The target was human StAR-related lipid transfer protein 7, mitochondrial (STARD7).

Target sequence: FQSSGVQHHPPEPKAQTEGNEDSEGKEQRWEMVMDKKHFKLWRRPITGTHLYQYRVFGTYTDVTPRQFFNVQLDTEYRKKWDALVIKLEVIERDVVSGSEVLHWVTHFPYPMYSRDYVYVRRYSVDQENNMMVLVSRAVEHPSVPESPEFVRVRSYESQMVIRPHKSFDENGFDYLLTYSDNPQTVFPRYCVSWMVSSGMPDFLEKLHMATLKAKN

Starting antibody Fv, with its heavy chain (HC) and light chain (LC) each numbered sequentially: VH: QVQLQESGPGLVKPSETLSLTCTVSGGSISRYYWTWIRQPPGKGLEWIGYIYYSGETRYNPSLKSRATISVDTSKNQFSLKLSSVTAADTAVYYCARTGDDASWDYFDSWGQGTLVTVSS VL: AIQMTQSPSSLSASVGDRVTITCRASQDIFRALSWYQQKPGKAPKLLIYQASSLQSGVPSRFAGRGSGTDFTLTISSLQPEDFATYYCLQDNRYPWTFGQGTKVEIK

Computed backbone of the complex, before any changes:
Amino acid sequence: FQSSGVQHHPPEPKAQTEGNEDSEGKEQRWEMVMDKKHFKLWRRPITGTHLYQYRVFGTYTDVTPRQFFNVQLDTEYRKKWDALVIKLEVIERDVVSGSEVLHWVTHFPYPMYSRDYVYVRRYSVDQENNMMVLVSRAVEHPSVPESPEFVRVRSYESQMVIRPHKSFDENGFDYLLTYSDNPQTVFPRYCVSWMVSSGMPDFLEKLHMATLKAKN
Amino acid sequence: QVQLQESGPGLVKPSETLSLTCTVSGGSISRYYWTWIRQPPGKGLEWIGYIYYSGETRYNPSLKSRATISVDTSKNQFSLKLSSVTAADTAVYYCARTGDDASWDYFDSWGQGTLVTVSS
Amino acid sequence: AIQMTQSPSSLSASVGDRVTITCRASQDIFRALSWYQQKPGKAPKLLIYQASSLQSGVPSRFAGRGSGTDFTLTISSLQPEDFATYYCLQDNRYPWTFGQGTKVEIK
């Protein structure tokens, strides 16, 4: 039995039309860098830098999409399962739109200074299109000025789309995460290698385990 | 301590189906990835494929058309069927468990291995 | 598929020697490499995972190093029980692939 309910094939990015161009107008291509049991990881260069945009296609069959969605929104729970988080606070919430501004402070591998992010996030459950969406991008906020303790990340974007195999409340879903981060001019090349070798895989593993534990 | 044990016929005729079962004891089959690996006599190791306890499978492309891995959680067992065998399928077959790390694959527990000879 | 090439194919050494085995990947596998020991008639045994992490119960004379395409397993002082065949495995991309093995024999 092949699961005929799994309509997604892992996306194979043909990056020519996805809007990442160098200074000469040429599009950069997605390169697959990992193919693991729960996810595939691609990256493509950000023009004019030594940094990358990342894309993850992942699948879980032992937790529900709603559980996975909710665990990511729960900032107090995140501080419990993500040991890299130093601080994660909601600074402002717009009750009309549901948008939130957060301050996130996280460890980076030694000897890097910790980084901080100020970002707006929006999230929704789209019943008509059978998906859940989380989007984030870096913003400035007057209540959170830069601190000499941390390196402020000014260019950060994240988008996750979650598609159930059946329903939002039954086990099984695919997700697609697109992530880019430009942590400023002093980002060493070993941290780029670390993102693939440890940062992203460890985060995805801990998120999965946290989702399983919240289910129980 | 988890233990794995392979069982099944040691002799299989060409064109028939090789069928092996791995029995897991000292631990539950839940949460882990359960793997078949083979080693032809005097040669190296070849990954065949795995099954996750929820039923998800993945196979080496070289064997994908012929291999089927299944799991029976009530018996704490998983199985390999390899169809249309030839002499090239003669090998020691191992079952193995991946470690408790969902993002990294390494085999922290292995069965003792069982030799399957394909001969007319 | 990613090819894993071990060297040497075999070596002879004496008890107490420092032994180094190499494993080279045909493309970047970052840290996705593990090492196994196999004695005749026995199943492989995990020694090192994630390139350099020592498995519980494995003696500290075993050390793994490397990242990218070039990896080593070092035995700092060879013991009688270390005479075996050693395999590397990459888990960066399917299919998972093993090196062809390195046989360590007593001189």

Binding was never measured, and every structure and outcome described here is a computational prediction.

## Round 1: HC 98 and LC 32

Two edits were made together: isoleucine in place of HC Thr98, in CDR-H3, and glutamine in place of LC Ala32, in CDR-L1. The modelled interaction became much stronger, and this variant became the parent, the design on which further edits were made and against which they were judged.

LC Ala32 had only grazed target Lys36. The longer glutamine lay against target Met34 and Lys36 and formed a hydrogen bond with the lysine. HC Thr98 had been in marginal contact with target Lys37, while isoleucine made no consistent contact with the target. Some interactions elsewhere disappeared, including a salt bridge between HC Arg58 and target Asp35. Although the new contacts were on the light chain, this round alone could not divide the gain between the edits.

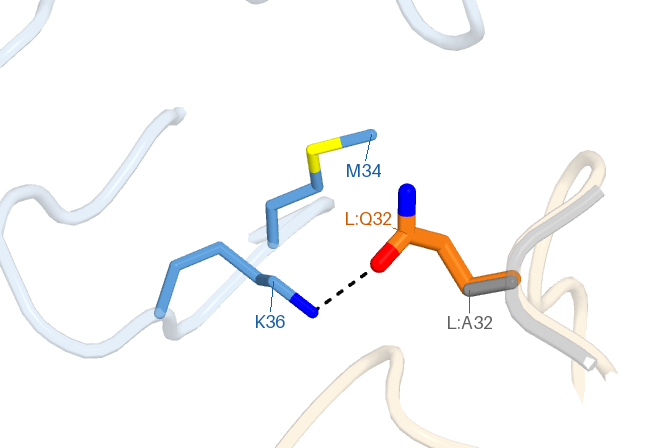
Glutamine (orange) in place of LC Ala32 (gray), with target Met34 and Lys36 (blue). In every panel, a dashed line is a polar contact in that particular model; the text counts only contacts that most of the models share.

## Round 2: LC 93

With tyrosine in place of LC Arg93, in CDR-L3, the modelled interface deteriorated, so the parent was kept.

The arginine had hydrogen-bonded to the backbone of target Met32 and rested against target Asp35. Tyrosine leaned on target Val33 instead. Meanwhile, LC Gln32 lost its hold on target Lys36, and HC Asp101 lost its backbone hydrogen bond to target Lys37. Accommodating a bulky, rigid ring may have shifted the antibody enough to disturb its contacts with these lysines.

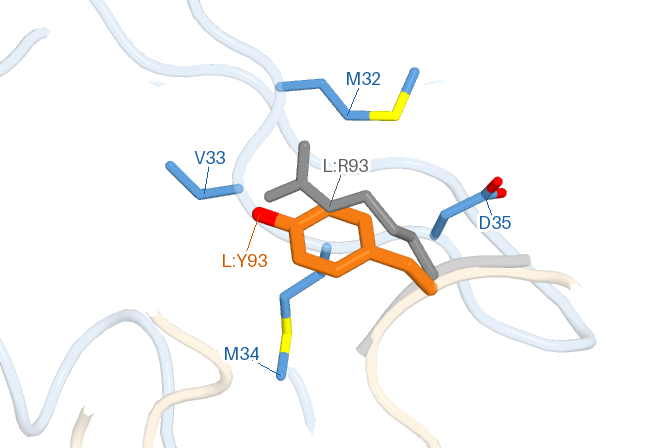
Tyrosine in place of LC Arg93, beside target Met32, Val33, Met34 and Asp35.

## Round 3: LC 32

Alanine went back in place of LC Gln32, with HC Ile98 retained. The modelled interaction weakened, and the edit was dropped.

The hydrogen bond to target Lys36 and the contact with target Met34 vanished from this position, leaving only a faint touch on the lysine. A methyl side chain has little reach and no polar group to offer. Because this reversal isolated LC 32, it showed that glutamine had contributed to the gain in round 1, though it left the share of HC Ile98 unsettled.

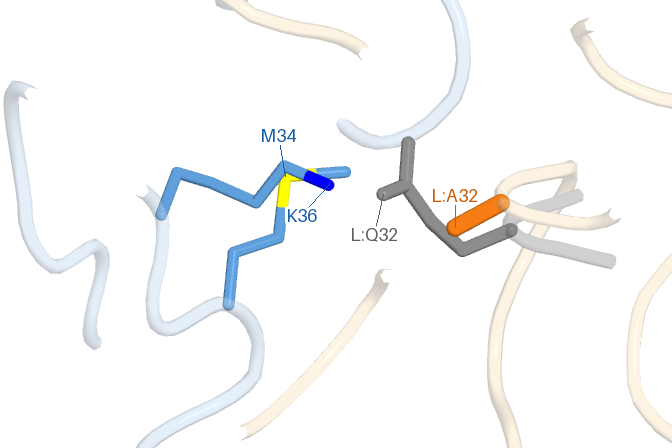
Alanine in place of LC Gln32, near target Met34 and Lys36.

## Round 4: LC 32

Serine in place of LC Gln32 improved the modelled interface and was carried forward in the new parent.

Serine kept a hydrogen bond to target Lys36 without pressing against that residue or target Met34. The methionine instead gained contacts with LC Phe30 and LC Asn92, while a salt bridge from HC Asp105 to target Lys36 was lost. The order at this position was therefore serine, then glutamine, then alanine. A plausible reading is that the lysine favored a polar partner, and that a compact one left more room for neighboring residues to settle against the target.

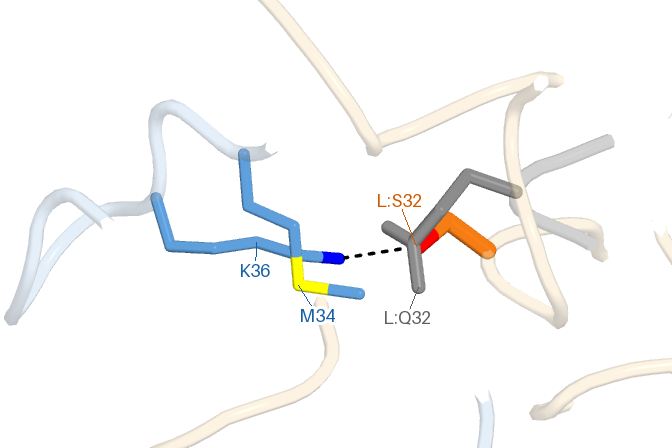
Serine in place of LC Gln32, with target Met34 and Lys36.

## Round 5: HC 98

Aspartate was tried in place of HC Ile98. The modelled interaction was essentially unchanged, and isoleucine stayed.

Isoleucine scarcely reached target Lys37 in the parent, whereas aspartate formed a salt bridge with it. However, LC Tyr94 lost its contact with target Lys36 and its hydrogen bond to the backbone of target Lys37. These changes may have offset each other. A charged group also has to shed water on entering an interface, so a new salt bridge need not bring a net gain.

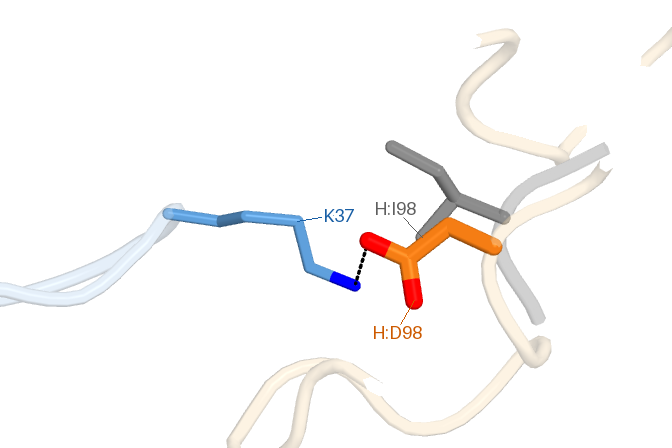
Aspartate in place of HC Ile98, next to target Lys37.

## Round 6: LC 94

Putting glutamine in place of LC Tyr94, in CDR-L3, left the modelled interface about as good as before. The edit was not adopted.

Tyrosine had lain along target Asp35 and Lys36 and hydrogen-bonded to the backbone of target Lys37. Glutamine preserved only the contact with the aspartate. New interactions appeared elsewhere, including a hydrogen bond between HC Tyr52 and target Thr61, and may have compensated. Despite its close involvement with the target, the aromatic ring appeared replaceable.

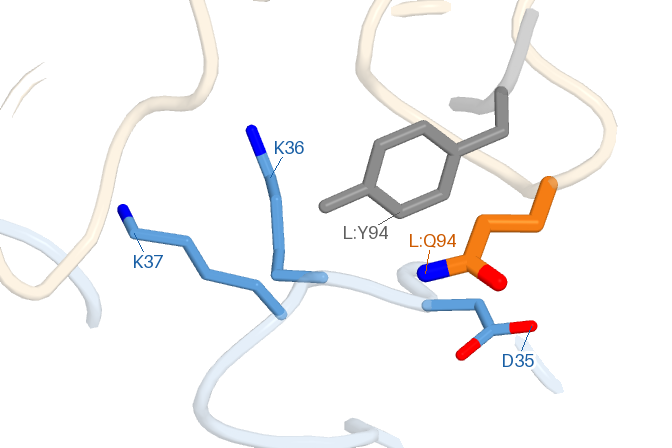
Glutamine in place of LC Tyr94, alongside target Asp35, Lys36 and Lys37.

## Round 7: HC 101

The edit was glutamine in place of HC Asp101, in CDR-H3. It made the modelled interaction weaker, and the parent stood.

Aspartate had made a backbone hydrogen bond to target Lys37, but its negative charge sat close to that of target Glu205, on a helix. Glutamine removed this repulsion and rested against the glutamate. The backbone hydrogen bond to the lysine passed to HC Ala102, suggesting a shift in the loop that may have been costly. The contacts gave no firm explanation, but a neutral amide was evidently not enough to help here.

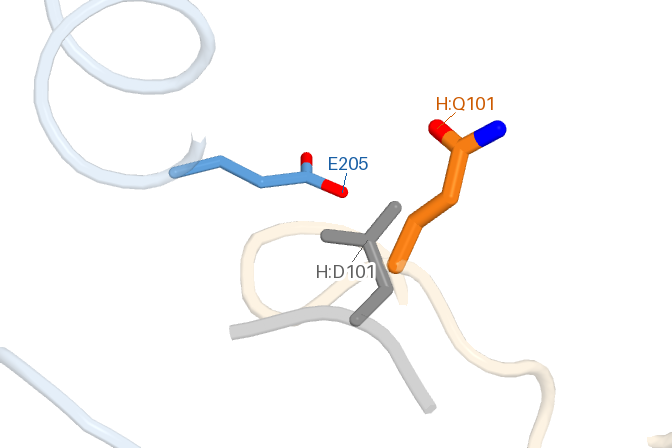
Glutamine in place of HC Asp101, near target Glu205.

## Round 8: HC 98

When glutamate was put in place of HC Ile98, the modelled interface deteriorated. Isoleucine was again retained.

Like aspartate, glutamate turned a marginal contact with target Lys37 into a salt bridge. This time HC Asp101 lost its backbone hydrogen bond to that lysine, HC Ser103 no longer nestled against target Pro201, and LC Phe30 came away from target Met34. The longer acid may have paired with the lysine only at the expense of the surrounding fit. Neither acid bettered a hydrophobic residue that hardly met the target.

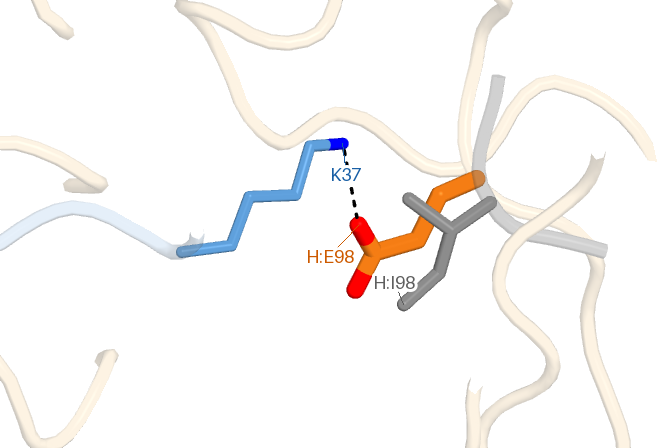
Glutamate in place of HC Ile98, with target Lys37.

## Round 9: LC 31

Leucine in place of LC Arg31, in CDR-L1, gave a weaker modelled interaction and was set aside.

Arginine had lain against target Ser197, hydrogen-bonded to its backbone and to target Ser198, and formed a salt bridge with target Asp202. Leucine still touched target Ser197, but a hydrocarbon side chain could supply none of those polar interactions. HC Ser103 also lost its contacts with target Pro201. This polar, partly acidic patch seemed better served by a long, positively charged hydrogen-bond donor.

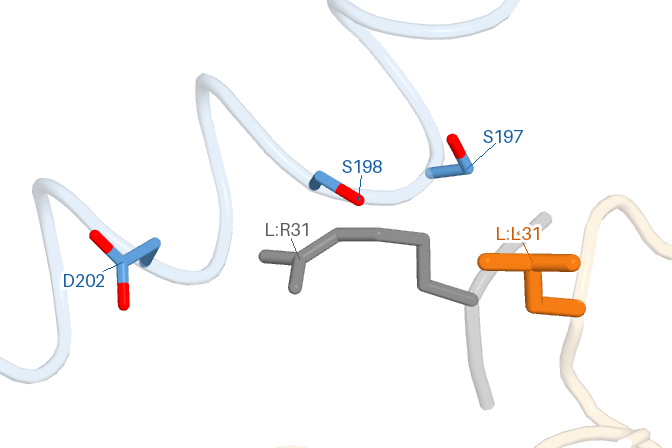
Leucine in place of LC Arg31, with target Ser197, Ser198 and Asp202.

## Round 10: HC 101

With arginine in place of HC Asp101, the modelled interaction grew stronger, and this variant became the parent.

Arginine preserved the backbone hydrogen bond to target Lys37. Its side chain ran against target Glu205 and formed a salt bridge, replacing repulsion with attraction. Nearby, HC Ser103 gained a backbone hydrogen bond to the same glutamate. Since neutral glutamine had fared worse than aspartate, the benefit probably came from supplying the opposite charge while keeping the backbone anchored.

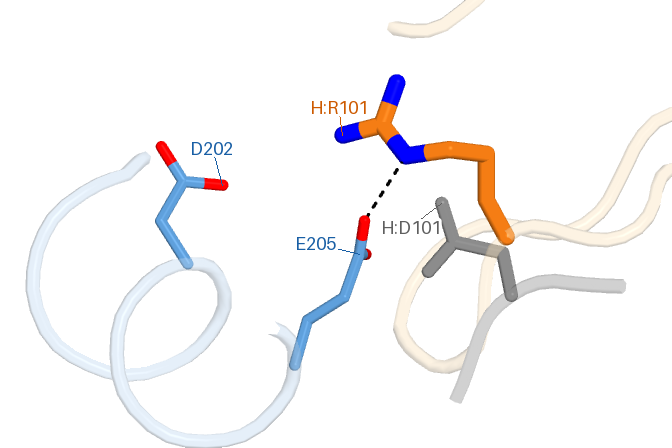
Arginine in place of HC Asp101, near target Asp202 and Glu205.

## Round 11: HC 102

Isoleucine in place of HC Ala102, in CDR-H3, made no appreciable difference to the modelled interface, so alanine remained.

Alanine had only skimmed target Lys37, His38, Glu205 and His208. The larger, branched isoleucine made fuller contact with both histidines and the glutamate, but the backbone hydrogen bond from HC Ser103 to target Glu205 was lost. Extra hydrocarbon against this fairly polar surface may have been worth only about as much as that bond.

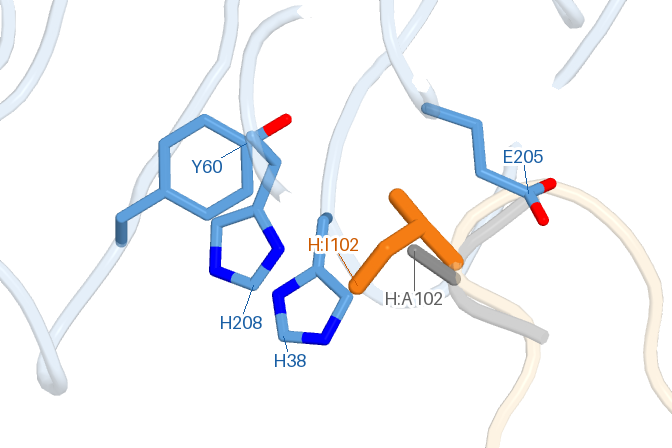
Isoleucine in place of HC Ala102, among target His38, Tyr60, Glu205 and His208.

## Round 12: LC 93

Glycine was put in place of LC Arg93. The strength of the modelled interaction held about level, and the parent did not change.

Removing the side chain gave up the contact with target Met32, including the hydrogen bond to its backbone, and left little contact with target Asp35. Hydrogen bonds gained elsewhere, such as that between HC Trp104 and target Asp202, may have made up the difference. Arginine thus seemed dispensable, which suggested that the setback in round 2 owed more to adding tyrosine than to removing arginine.

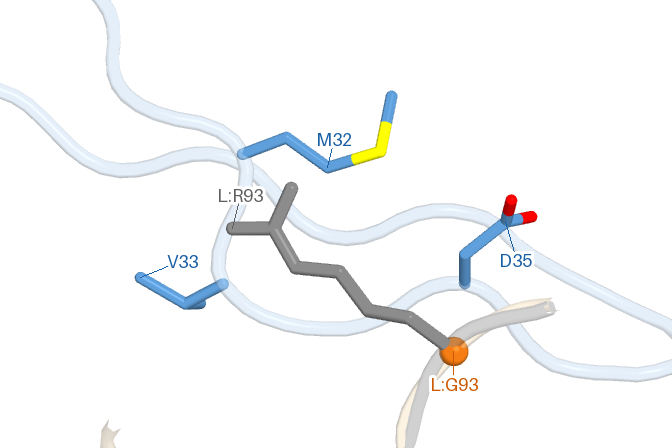
Glycine in place of LC Arg93, near target Met32, Val33 and Asp35.

## Round 13: LC 92

Tryptophan went in place of LC Asn92, in CDR-L3. The modelled interface deteriorated sharply, and the edit was rejected.

Asparagine had fitted closely against a target strand, touching target Met34, hydrogen-bonding to the backbone of target Val33 and pairing backbone to backbone with target Asp35. With tryptophan, the antibody could not be placed reliably on the target, so no new contacts could be assigned. Backbone pairing requires a close approach, which the large indole ring probably obstructed.

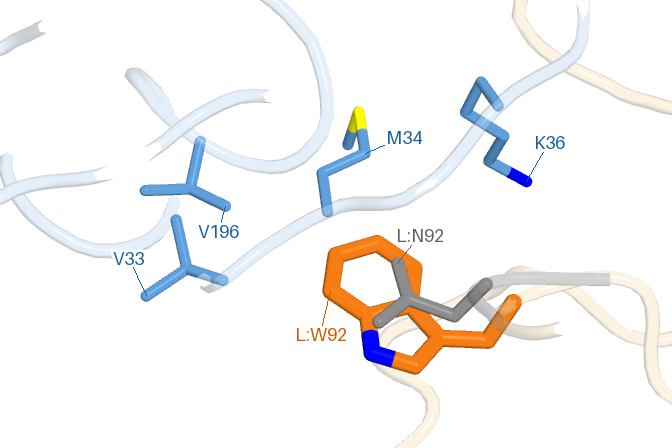
Tryptophan in place of LC Asn92, with target Val33, Met34, Lys36 and Val196.

## Round 14: HC 102

Arginine in place of HC Ala102 left the modelled interaction much as it was, and the edit was not carried forward.

Where alanine had made only glancing contacts, arginine stretched across target His38, Glu205, His208 and Met209 and made a backbone hydrogen bond to target Lys37. Its neighbors HC Arg101 and HC Ser103 lost their backbone hydrogen bonds to target Lys37 and Glu205, respectively. As with isoleucine, a larger side chain appeared to trade existing interactions for new ones of similar value.

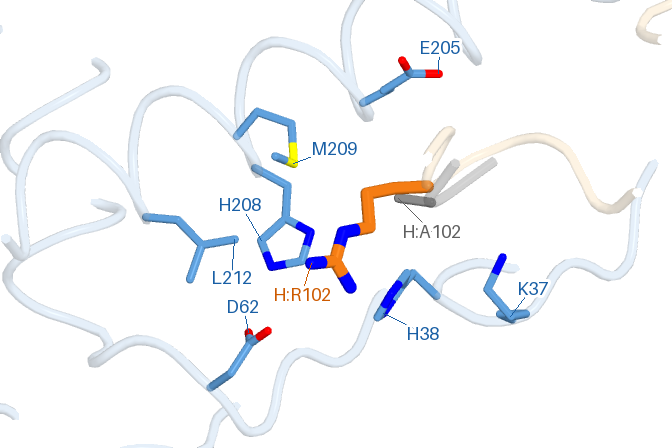
Arginine in place of HC Ala102, among target residues including Lys37, His38, Glu205, His208 and Met209.

## The best design and what the predictions favored

The best design was the parent established in round 10. It carried isoleucine in place of HC Thr98, arginine in place of HC Asp101 and serine in place of LC Ala32. Its modelled interaction was much stronger than that of the starting antibody, and its interface was predicted with confidence.

Final sequence: VH: QVQLQESGPGLVKPSETLSLTCTVSGGSISRYYWTWIRQPPGKGLEWIGYIYYSGETRYNPSLKSRATISVDTSKNQFSLKLSSVTAADTAVYYCARIGDRASWDYFDSWGQGTLVTVSS VL: AIQMTQSPSSLSASVGDRVTITCRASQDIFRSLSWYQQKPGKAPKLLIYQASSLQSGVPSRFAGRGSGTDFTLTISSLQPEDFATYYCLQDNRYPWTFGQGTKVEIK

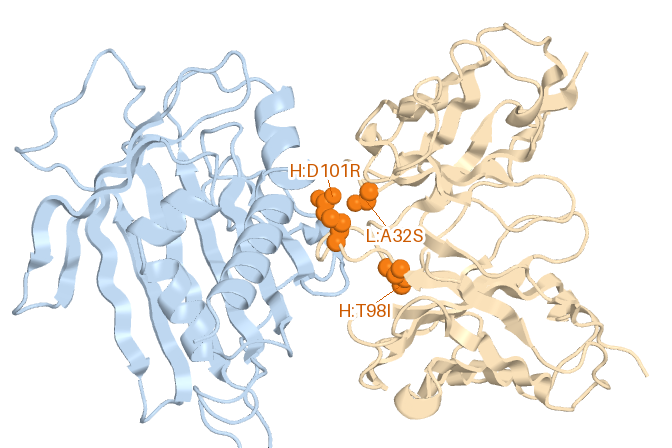
The whole final complex, with the target in pale blue, the antibody in pale orange and the side chains that differ from the start as orange spheres.

The predicted interface centered on the target strand and loop from Met32 to His38, together with the mostly helical stretch from Val196 to Glu205. LC Asp91 and HC Asp105 formed salt bridges with target Lys36 and Lys37, respectively, while HC Tyr33, HC Tyr50, HC Trp104 and LC Phe30 supplied aromatic contacts. These antibody residues were never varied, so their importance was inferred from structure alone.

Among the edited positions, the predictions favored a small hydrogen-bonding side chain at LC 32 for target Lys36, and arginine at HC 101 opposite target Glu205. They also favored keeping arginine at LC 31, by target Ser197, and a compact asparagine at LC 92 against the strand. Isoleucine sufficed at HC 98, and extra bulk at HC 102 brought no gain. Glycine at LC 93 and glutamine at LC 94 were tolerated.

The predictions argued against tyrosine at LC 93, leucine at LC 31, alanine at LC 32, glutamate at HC 98, aspartate or glutamine at HC 101 and, most strongly, a bulky tryptophan at LC 92.